# Tuning a nanobody against a citrate lyase acyl carrier protein

The starting design was a 113-residue nanobody seated against a largely helical face of the citrate lyase acyl carrier protein from Phytoplasma. All structures and binding outcomes described here were computed, not measured.

Target sequence: MINNNKSNPIIKRAFCGSLNSSDCLVTIEPNLADIIQIFIQSPFEKQFGEQMRTLTLKILKDNNVTSCKVLIQDQGALEIVLKSRILVALERSKS

Starting design: DVQLVESGGGLVQPGGSLRLSCAASESIASVEMMAWYRQGPGEQRELVAVILRKGSTLYADSVKGRFTISRDNAKNMVYLLMSNLRPEDTAVYYCNRDRLEPWGQGTQVTVSS

In silico complex, binder last:
Amino acid sequence: MINNNKSNPIIKRAFCGSLNSSDCLVTIEPNLADIIQIFIQSPFEKQFGEQMRTLTLKILKDNNVTSCKVLIQDQGALEIVLKSRILVALERSKS
Amino acid sequence: DVQLVESGGGLVQPGGSLRLSCAASESIASVEMMAWYRQGPGEQRELVAVILRKGSTLYADSVKGRFTISRDNAKNMVYLLMSNLRPEDTAVYYCNRDRLEPWGQGTQVTVSS
Repeated sequence: MINNNKSNPIIKRAFCGSLNSSDCLVTIEPNLADIIQIFIQSPFEKQFGEQMRTLTLKILKDNNVTSCKVLIQDQGALEIVLKSRILVALERSKS
Repeated sequence: DVQLVESGGGLVQPGGSLRLSCAASESIASVEMMAWYRQGPGEQRELVAVILRKGSTLYADSVKGRFTISRDNAKNMVYLLMSNLRPEDTAVYYCNRDRLEPWGQGTQVTVSS
């Protein structure tokens, strides 16, 4: 069943994860500018920054998010870790 | 302070299947993330499968298409169905919410011809 609501707004700041090795800390919060802004801090930003950005944007769009600020503080997270942190932070930010 | 008890491991031939079980001492219905990790000999514990509260699943590349995580909130159980097992899947498997101490004792899976 498809929900007729086209957006799924971020209503509060929330986070998931840690700054431990092989992990990442993802923070999501509302954005007054009505756009998605993604900020990445990673020792691997040159190699994987655009991939992490593309993945994050896809997850947000798939979840009908049209406006937020996302900060990703990465310490070498594998894709499964990054995805899980984003999804949990997203869930925490809607309630 | 949820206690998690893993079971279902054993010795299996390559290509075989096993189903691991994780019994929780409290309700897991509201738990945001349940996961399976594994630790091979001399290796660090790695995340292999995740199931989120709303049912979405995620897998490490090394196990995609072969492992299936599921949960039964009514029974407070999390499962890992492992198929087409390979020797490199040999490890102690742990169930956890999000790397939280304490870890359970785990369940040993050994894939050997």

Residues are numbered sequentially along each chain, not by an antibody scheme. The binder's framework residue L47 lay against target I80 and V81. In CDR2, V50 met target I80 and S84, L52 met L87, and L58 spanned I80, K83, S84 and L87.

Charged groups surrounded this patch. Binder E32, in CDR1, rested on target V88 and R92, forming a salt bridge with the latter. Binder R53 and K54 paired with target E91, and D98, in CDR3, with target R85. Binder K64 and R99 sat near like charges, target K83 and R85 respectively.

## Trial 1: L58->G

The L58->G variant showed far poorer predicted binding than the starting design. The leucine had covered target I80, K83, S84 and L87, and with glycine the binder could not be placed reliably. Removing the side chain probably emptied a central part of the interface.

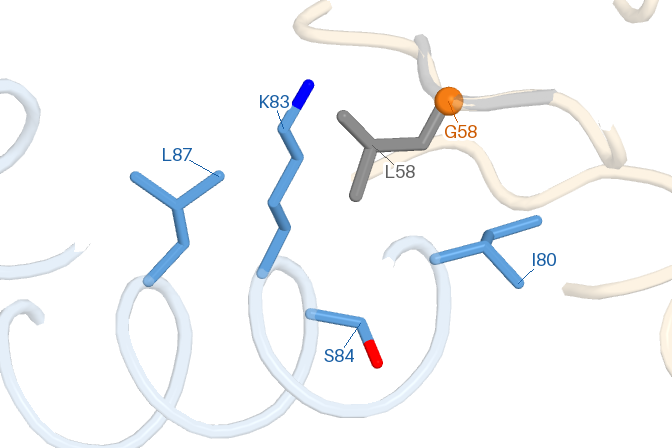
L58->G laid onto the earlier pose, with the old side chain in gray, the new residue in orange and target I80, K83, S84 and L87 in blue. Each close-up shows one of several predicted models, with close polar atoms joined by dashes; a bond that most other predictions lack is treated as absent in the text.

## Trial 2: Y59->F + D98->S

The predicted effect of Y59->F + D98->S on affinity was strongly detrimental. Binder Y59 had only grazed target I80, whereas D98 had formed a salt bridge with target R85. No dependable complex emerged. Loss of the charge was a plausible cause, but the changes were not tested separately.

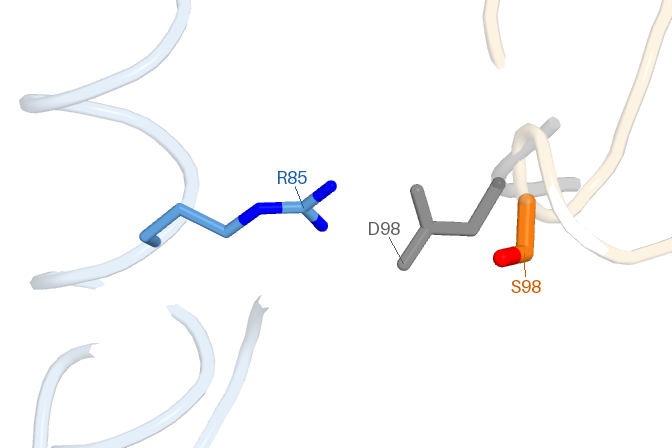
D98->S laid onto the earlier pose, beside target R85.

## Trial 3: L58->N + D98->P

L58->N + D98->P was expected to weaken binding greatly. A polar amide replaced the leucine lying on the target helix, while proline removed the acid paired with target R85 and restricted the CDR3 backbone. Either could have explained why no convincing binding mode was found.

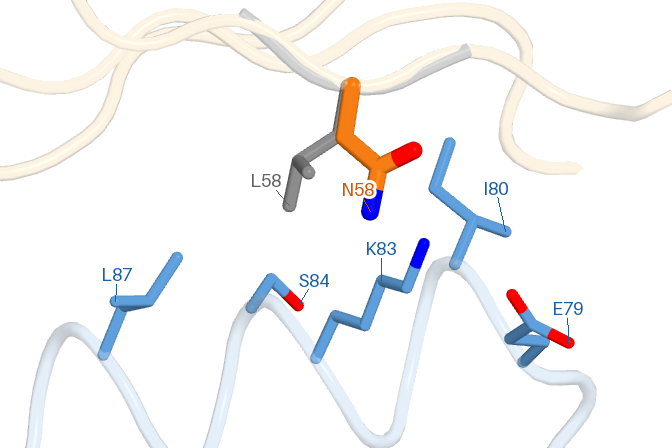
L58->N laid onto the earlier pose, with target E79, I80, K83, S84 and L87.

## Trial 4: D98->E

With D98->E, the binder was predicted to bind more strongly than the starting design. The acid now paired with target R92 instead of R85, presumably helped by glutamate's longer reach. Binder E32 left target R92 and settled against E91 despite their like charges, and binder M33 gained contact with target V88. This variant became the current lead.

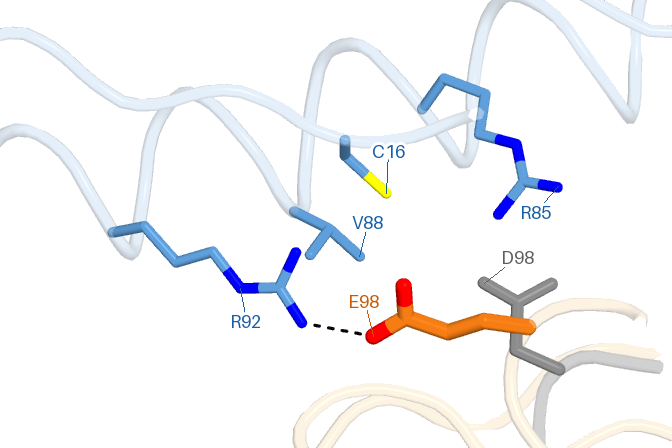
D98->E with target C16, R85, V88 and R92.

## Trial 5: M33->W

M33->W sent computed binding far below that of the current lead. This CDR1 methionine had fitted against target S84 and V88, and the variant had no trustworthy placement. The rigid indole was probably too large for a space that suited a flexible chain.

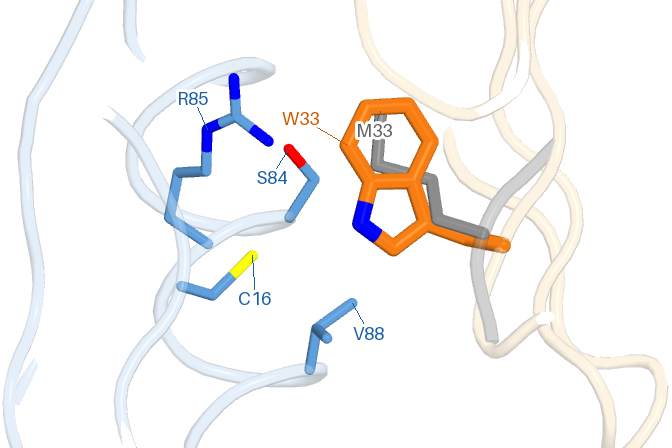
M33->W laid onto the earlier pose, with target C16, S84, R85 and V88.

## Trial 6: K54->I

The K54->I variant showed poorer predicted binding. Lysine had lain against target E91 and formed a salt bridge with it, whereas isoleucine made no lasting contact. Binder E32 recovered its pairing with target R92, but this apparently did not cover the loss.

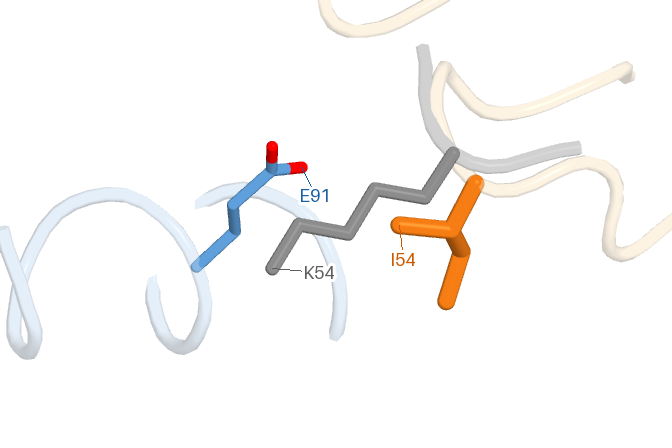
K54->I beside target E91.

## Trial 7: L52->Q + R99->Q

The modelled effect of L52->Q + R99->Q on affinity was severely detrimental. Binder L52 had rested on target L87, while R99 had only brushed target S21, S22, D23 and R85. The variant's position was uncertain. A polar group facing L87 may have been responsible, although the pair left this open.

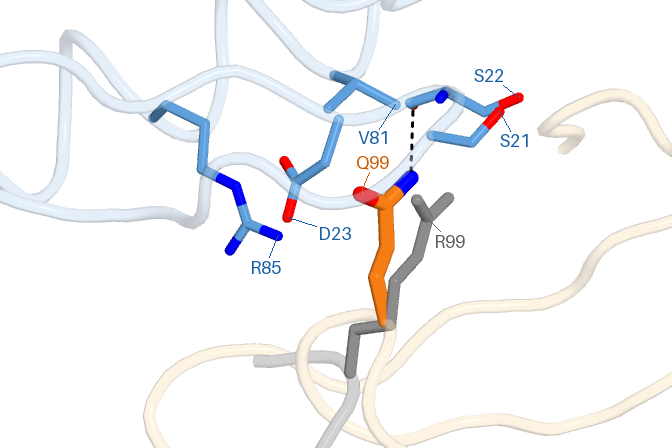
R99->Q with target S21, S22, D23, V81 and R85.

## Trial 8: E32->F

E32->F was expected to leave binding about as it was. Phenylalanine kept the contacts with target V88 and E91, added one with R92 and removed the like charge beside E91. These apparent gains did not explain the level result, and the change was not kept.

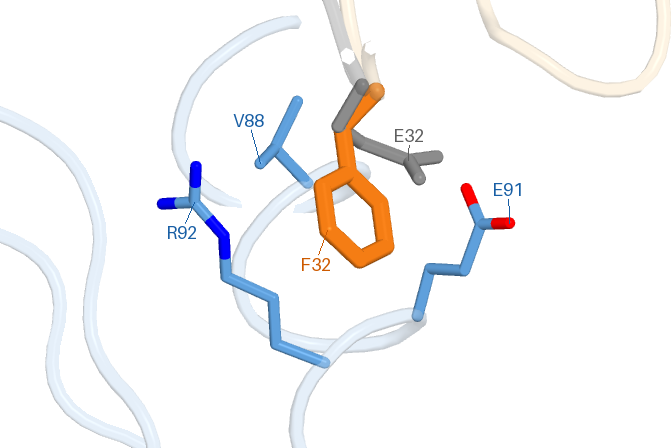
E32->F with target V88, E91 and R92.

## Trial 9: Y59->I + R99->Q

With Y59->I + R99->Q, the binder was predicted to bind more weakly than the current lead. Binder I59 grazed target I80 as tyrosine had, and Q99 formed a hydrogen bond to target R85. Binder A60 gained contact with target I80, and binder E32 shifted its packing from target E91 to R92, forming a salt bridge. The contacts offered no clear reason for the decline.

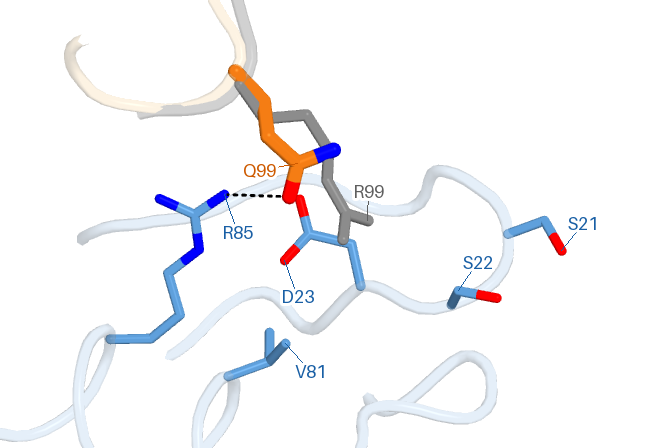
R99->Q among target S21, S22, D23, V81 and R85.

## Trial 10: S30->G

S30->G left computed binding roughly level with the current lead. Neither residue at this CDR1 position made a persistent contact with the target, so there was probably little to lose. Serine was retained.

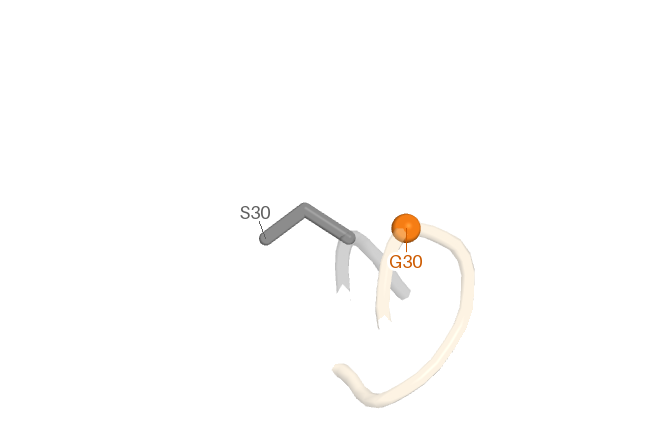
S30->G, with no target residue close enough to be drawn.

## Trial 11: L52->A

The L52->A variant showed much poorer predicted binding. Leucine had reached target L87, and with alanine no reliable complex was obtained. Made alone, this change suggested that position 52 needed more nonpolar bulk than a methyl group could supply.

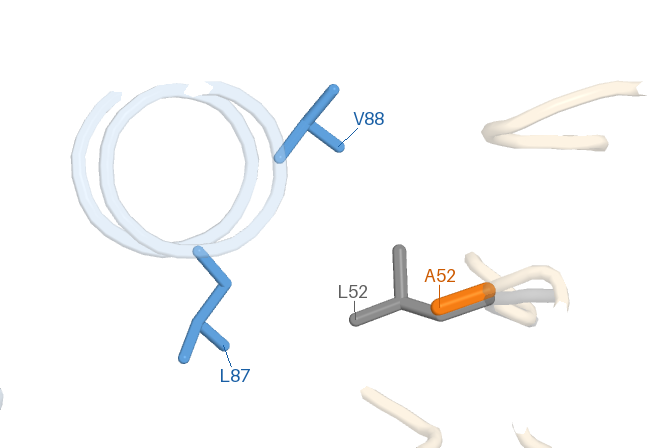
L52->A laid onto the earlier pose, with target L87 and V88.

## Trial 12: R53->Y

The predicted effect of R53->Y on affinity was detrimental. Tyrosine lay against target E91 and formed a hydrogen bond to it, replacing arginine's salt bridge, while binder E32 moved from target E91 back to R92. As at position 54, a positive charge seemed the better partner for E91.

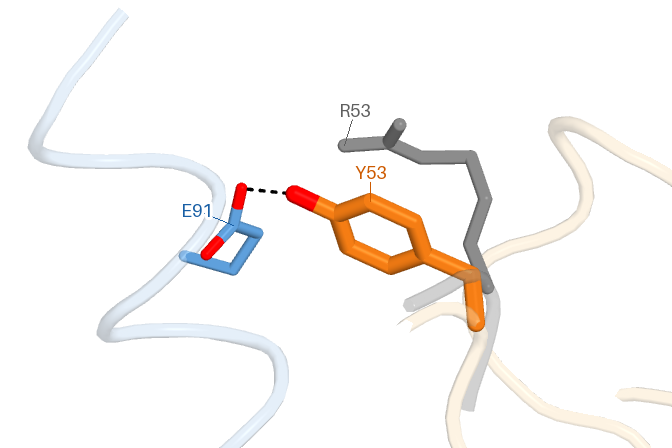
R53->Y beside target E91.

## Trial 13: L58->I + Y59->N

L58->I + Y59->N was expected to weaken binding sharply. Binder I58 still met target I80, K83 and S84 but missed L87, and N59 only skimmed target I80. Binder A60 gained contact with I80, and binder E32 again exchanged target E91 for R92. Isoleucine branches closer to the backbone than leucine and may have fitted less well, though losing the tyrosine could also have mattered.

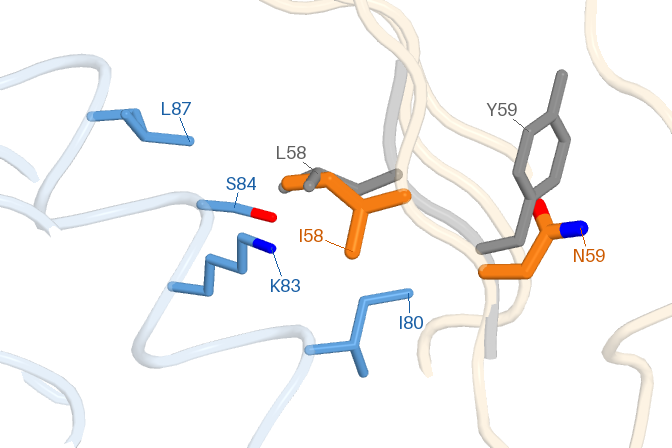
L58->I + Y59->N with target I80, K83, S84 and L87.

## Trial 14: E98->Q

With E98->Q, the binder was predicted to bind far more weakly than the current lead. Glutamate had formed a salt bridge with target R92, and the variant found no well-defined seat. Since glutamine is nearly the same size but neutral, the result pointed to the charge itself.

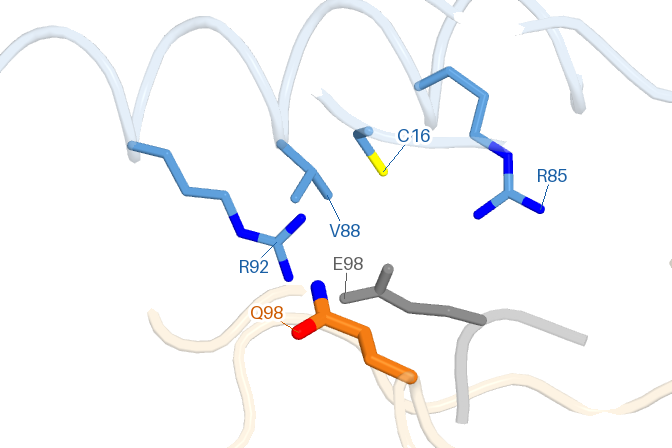
E98->Q laid onto the earlier pose, with target C16, R85, V88 and R92.

## Trial 15: S56->T

S56->T raised computed binding above that of the current lead. Neither residue held a steady contact with the target, so the contacts did not explain the gain. Threonine's branched side chain may have steadied CDR2. The variant, carrying D98->E + S56->T, became the current lead.

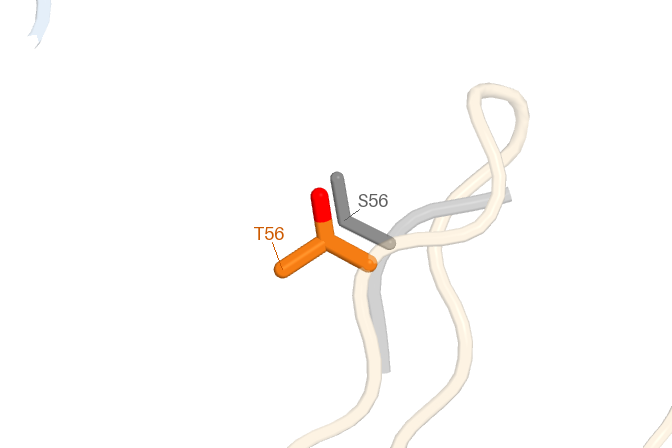
S56->T, with no target residue near enough to be drawn.

## Trial 16: Y59->P

The Y59->P variant showed far poorer predicted binding. Proline, like tyrosine, scarcely reached target I80, but the neighbouring binder L58 lost its contact with I80, and binder E32 lost target V88. Proline lacks a backbone amide hydrogen and probably distorted the strand that positioned L58.

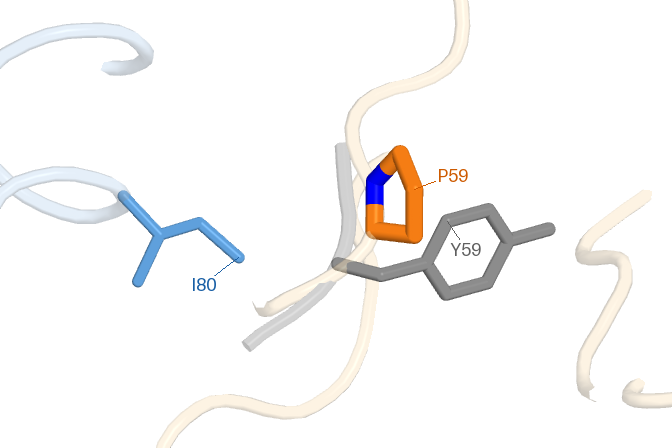
Y59->P beside target I80.

## Trial 17: L52->M + R99->D

The modelled effect of L52->M + R99->D on affinity was beneficial. Methionine kept the contact with target L87 and extended to V88. In the current lead, binder R99 had by now formed a salt bridge with target D23 and a hydrogen bond to the backbone of target S21. Aspartate gave up both and put a like charge near D23.

Broader nonpolar contact may have outweighed that cost, or an acid may have suited the neighbourhood of target R85. Neither change was tested alone, and both were carried forward in the new current lead.

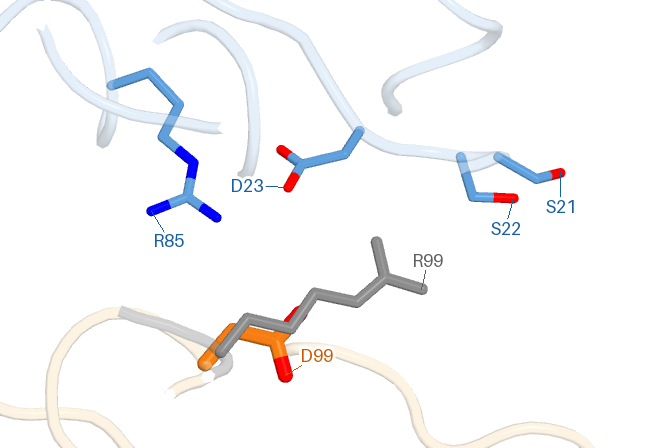
R99->D with target S21, S22, D23 and R85.

## Trial 18: L58->Y

L58->Y was expected to weaken binding severely. With a bulky ring replacing the leucine among target I80, K83, S84 and L87, the binder could not be positioned with confidence. Together with the glycine result, this suggested a site with narrow limits on size.

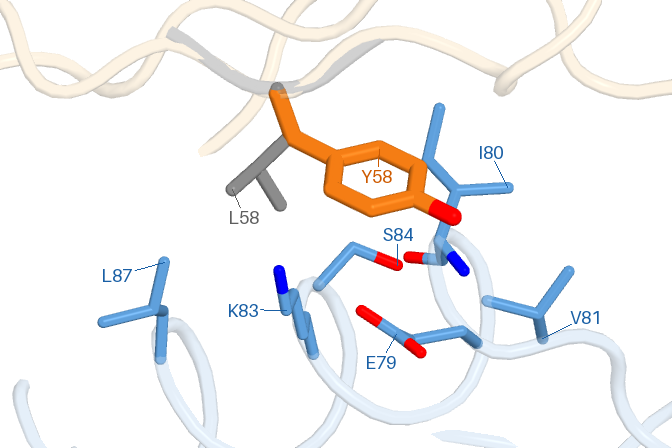
L58->Y laid onto the earlier pose, with target E79, I80, V81, K83, S84 and L87.

## Trial 19: L58->E

With L58->E, the binder was predicted to bind much more weakly than the current lead. Glutamate formed a salt bridge with target K83 but lost I80, S84 and L87. Binder D99 gained a salt bridge with target R85, while binder E32, V50 and K54 lost their packing against target V88, I80 and E91 respectively. The new ion pairs apparently could not replace a close nonpolar fit.

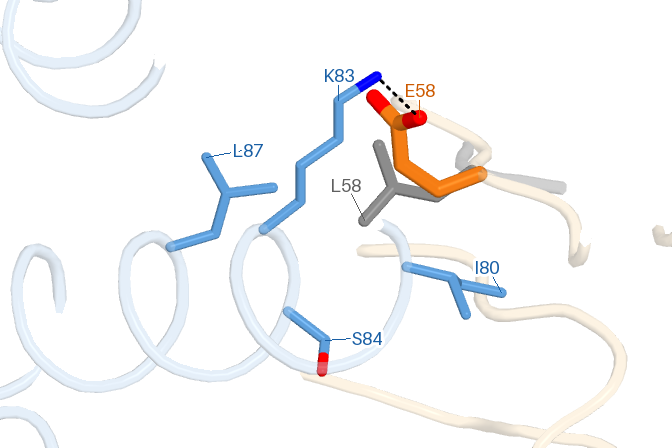
L58->E with target I80, K83, S84 and L87.

## The final design

The best design was that of trial 17, which carried L52->M + S56->T + D98->E + R99->D and was predicted to bind far better than the starting design, with a confidently modelled interface.

Final sequence: DVQLVESGGGLVQPGGSLRLSCAASESIASVEMMAWYRQGPGEQRELVAVIMRKGTTLYADSVKGRFTISRDNAKNMVYLLMSNLRPEDTAVYYCNREDLEPWGQGTQVTVSS

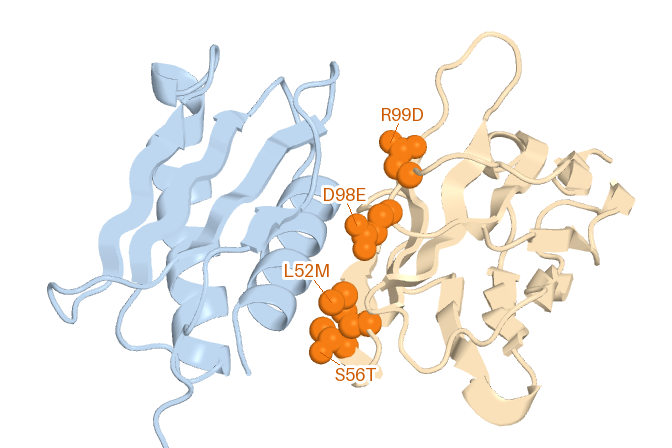
The final complex, with the target in pale blue, the binder in pale orange and the side chains that differ from the start as orange spheres.

## What this target wants from a binder

The predictions favored closely fitted, nonaromatic hydrophobic side chains over the target helix from I80 to V88, supplied by binder M33, L47, V50, M52 and L58, although L47 and V50 were never varied. Leucine was preferred at 58 over every alternative tried. Position 52 did well with leucine or methionine, and position 33 with methionine rather than tryptophan.

Around this patch, the predictions favored complementary charge: an acid at binder position 98, preferably glutamate reaching target R92, and lysine at 54 facing target E91. Arginine was preferred to tyrosine at 53, although its salt bridge was not among the final contacts. Threonine at 56 helped without a steady target contact, and aspartate at 99 was supported only alongside M52. Binder positions 30 and 32 tolerated the changes tried.

The changes to avoid were those that shrank the central nonpolar side chains or made them polar or aromatic, removed the charge at 53, 54 or 98, or put proline at 59. Every variant lacking binder Y59 fared worse, though only proline was tested alone, so the predictions favored keeping that tyrosine as well.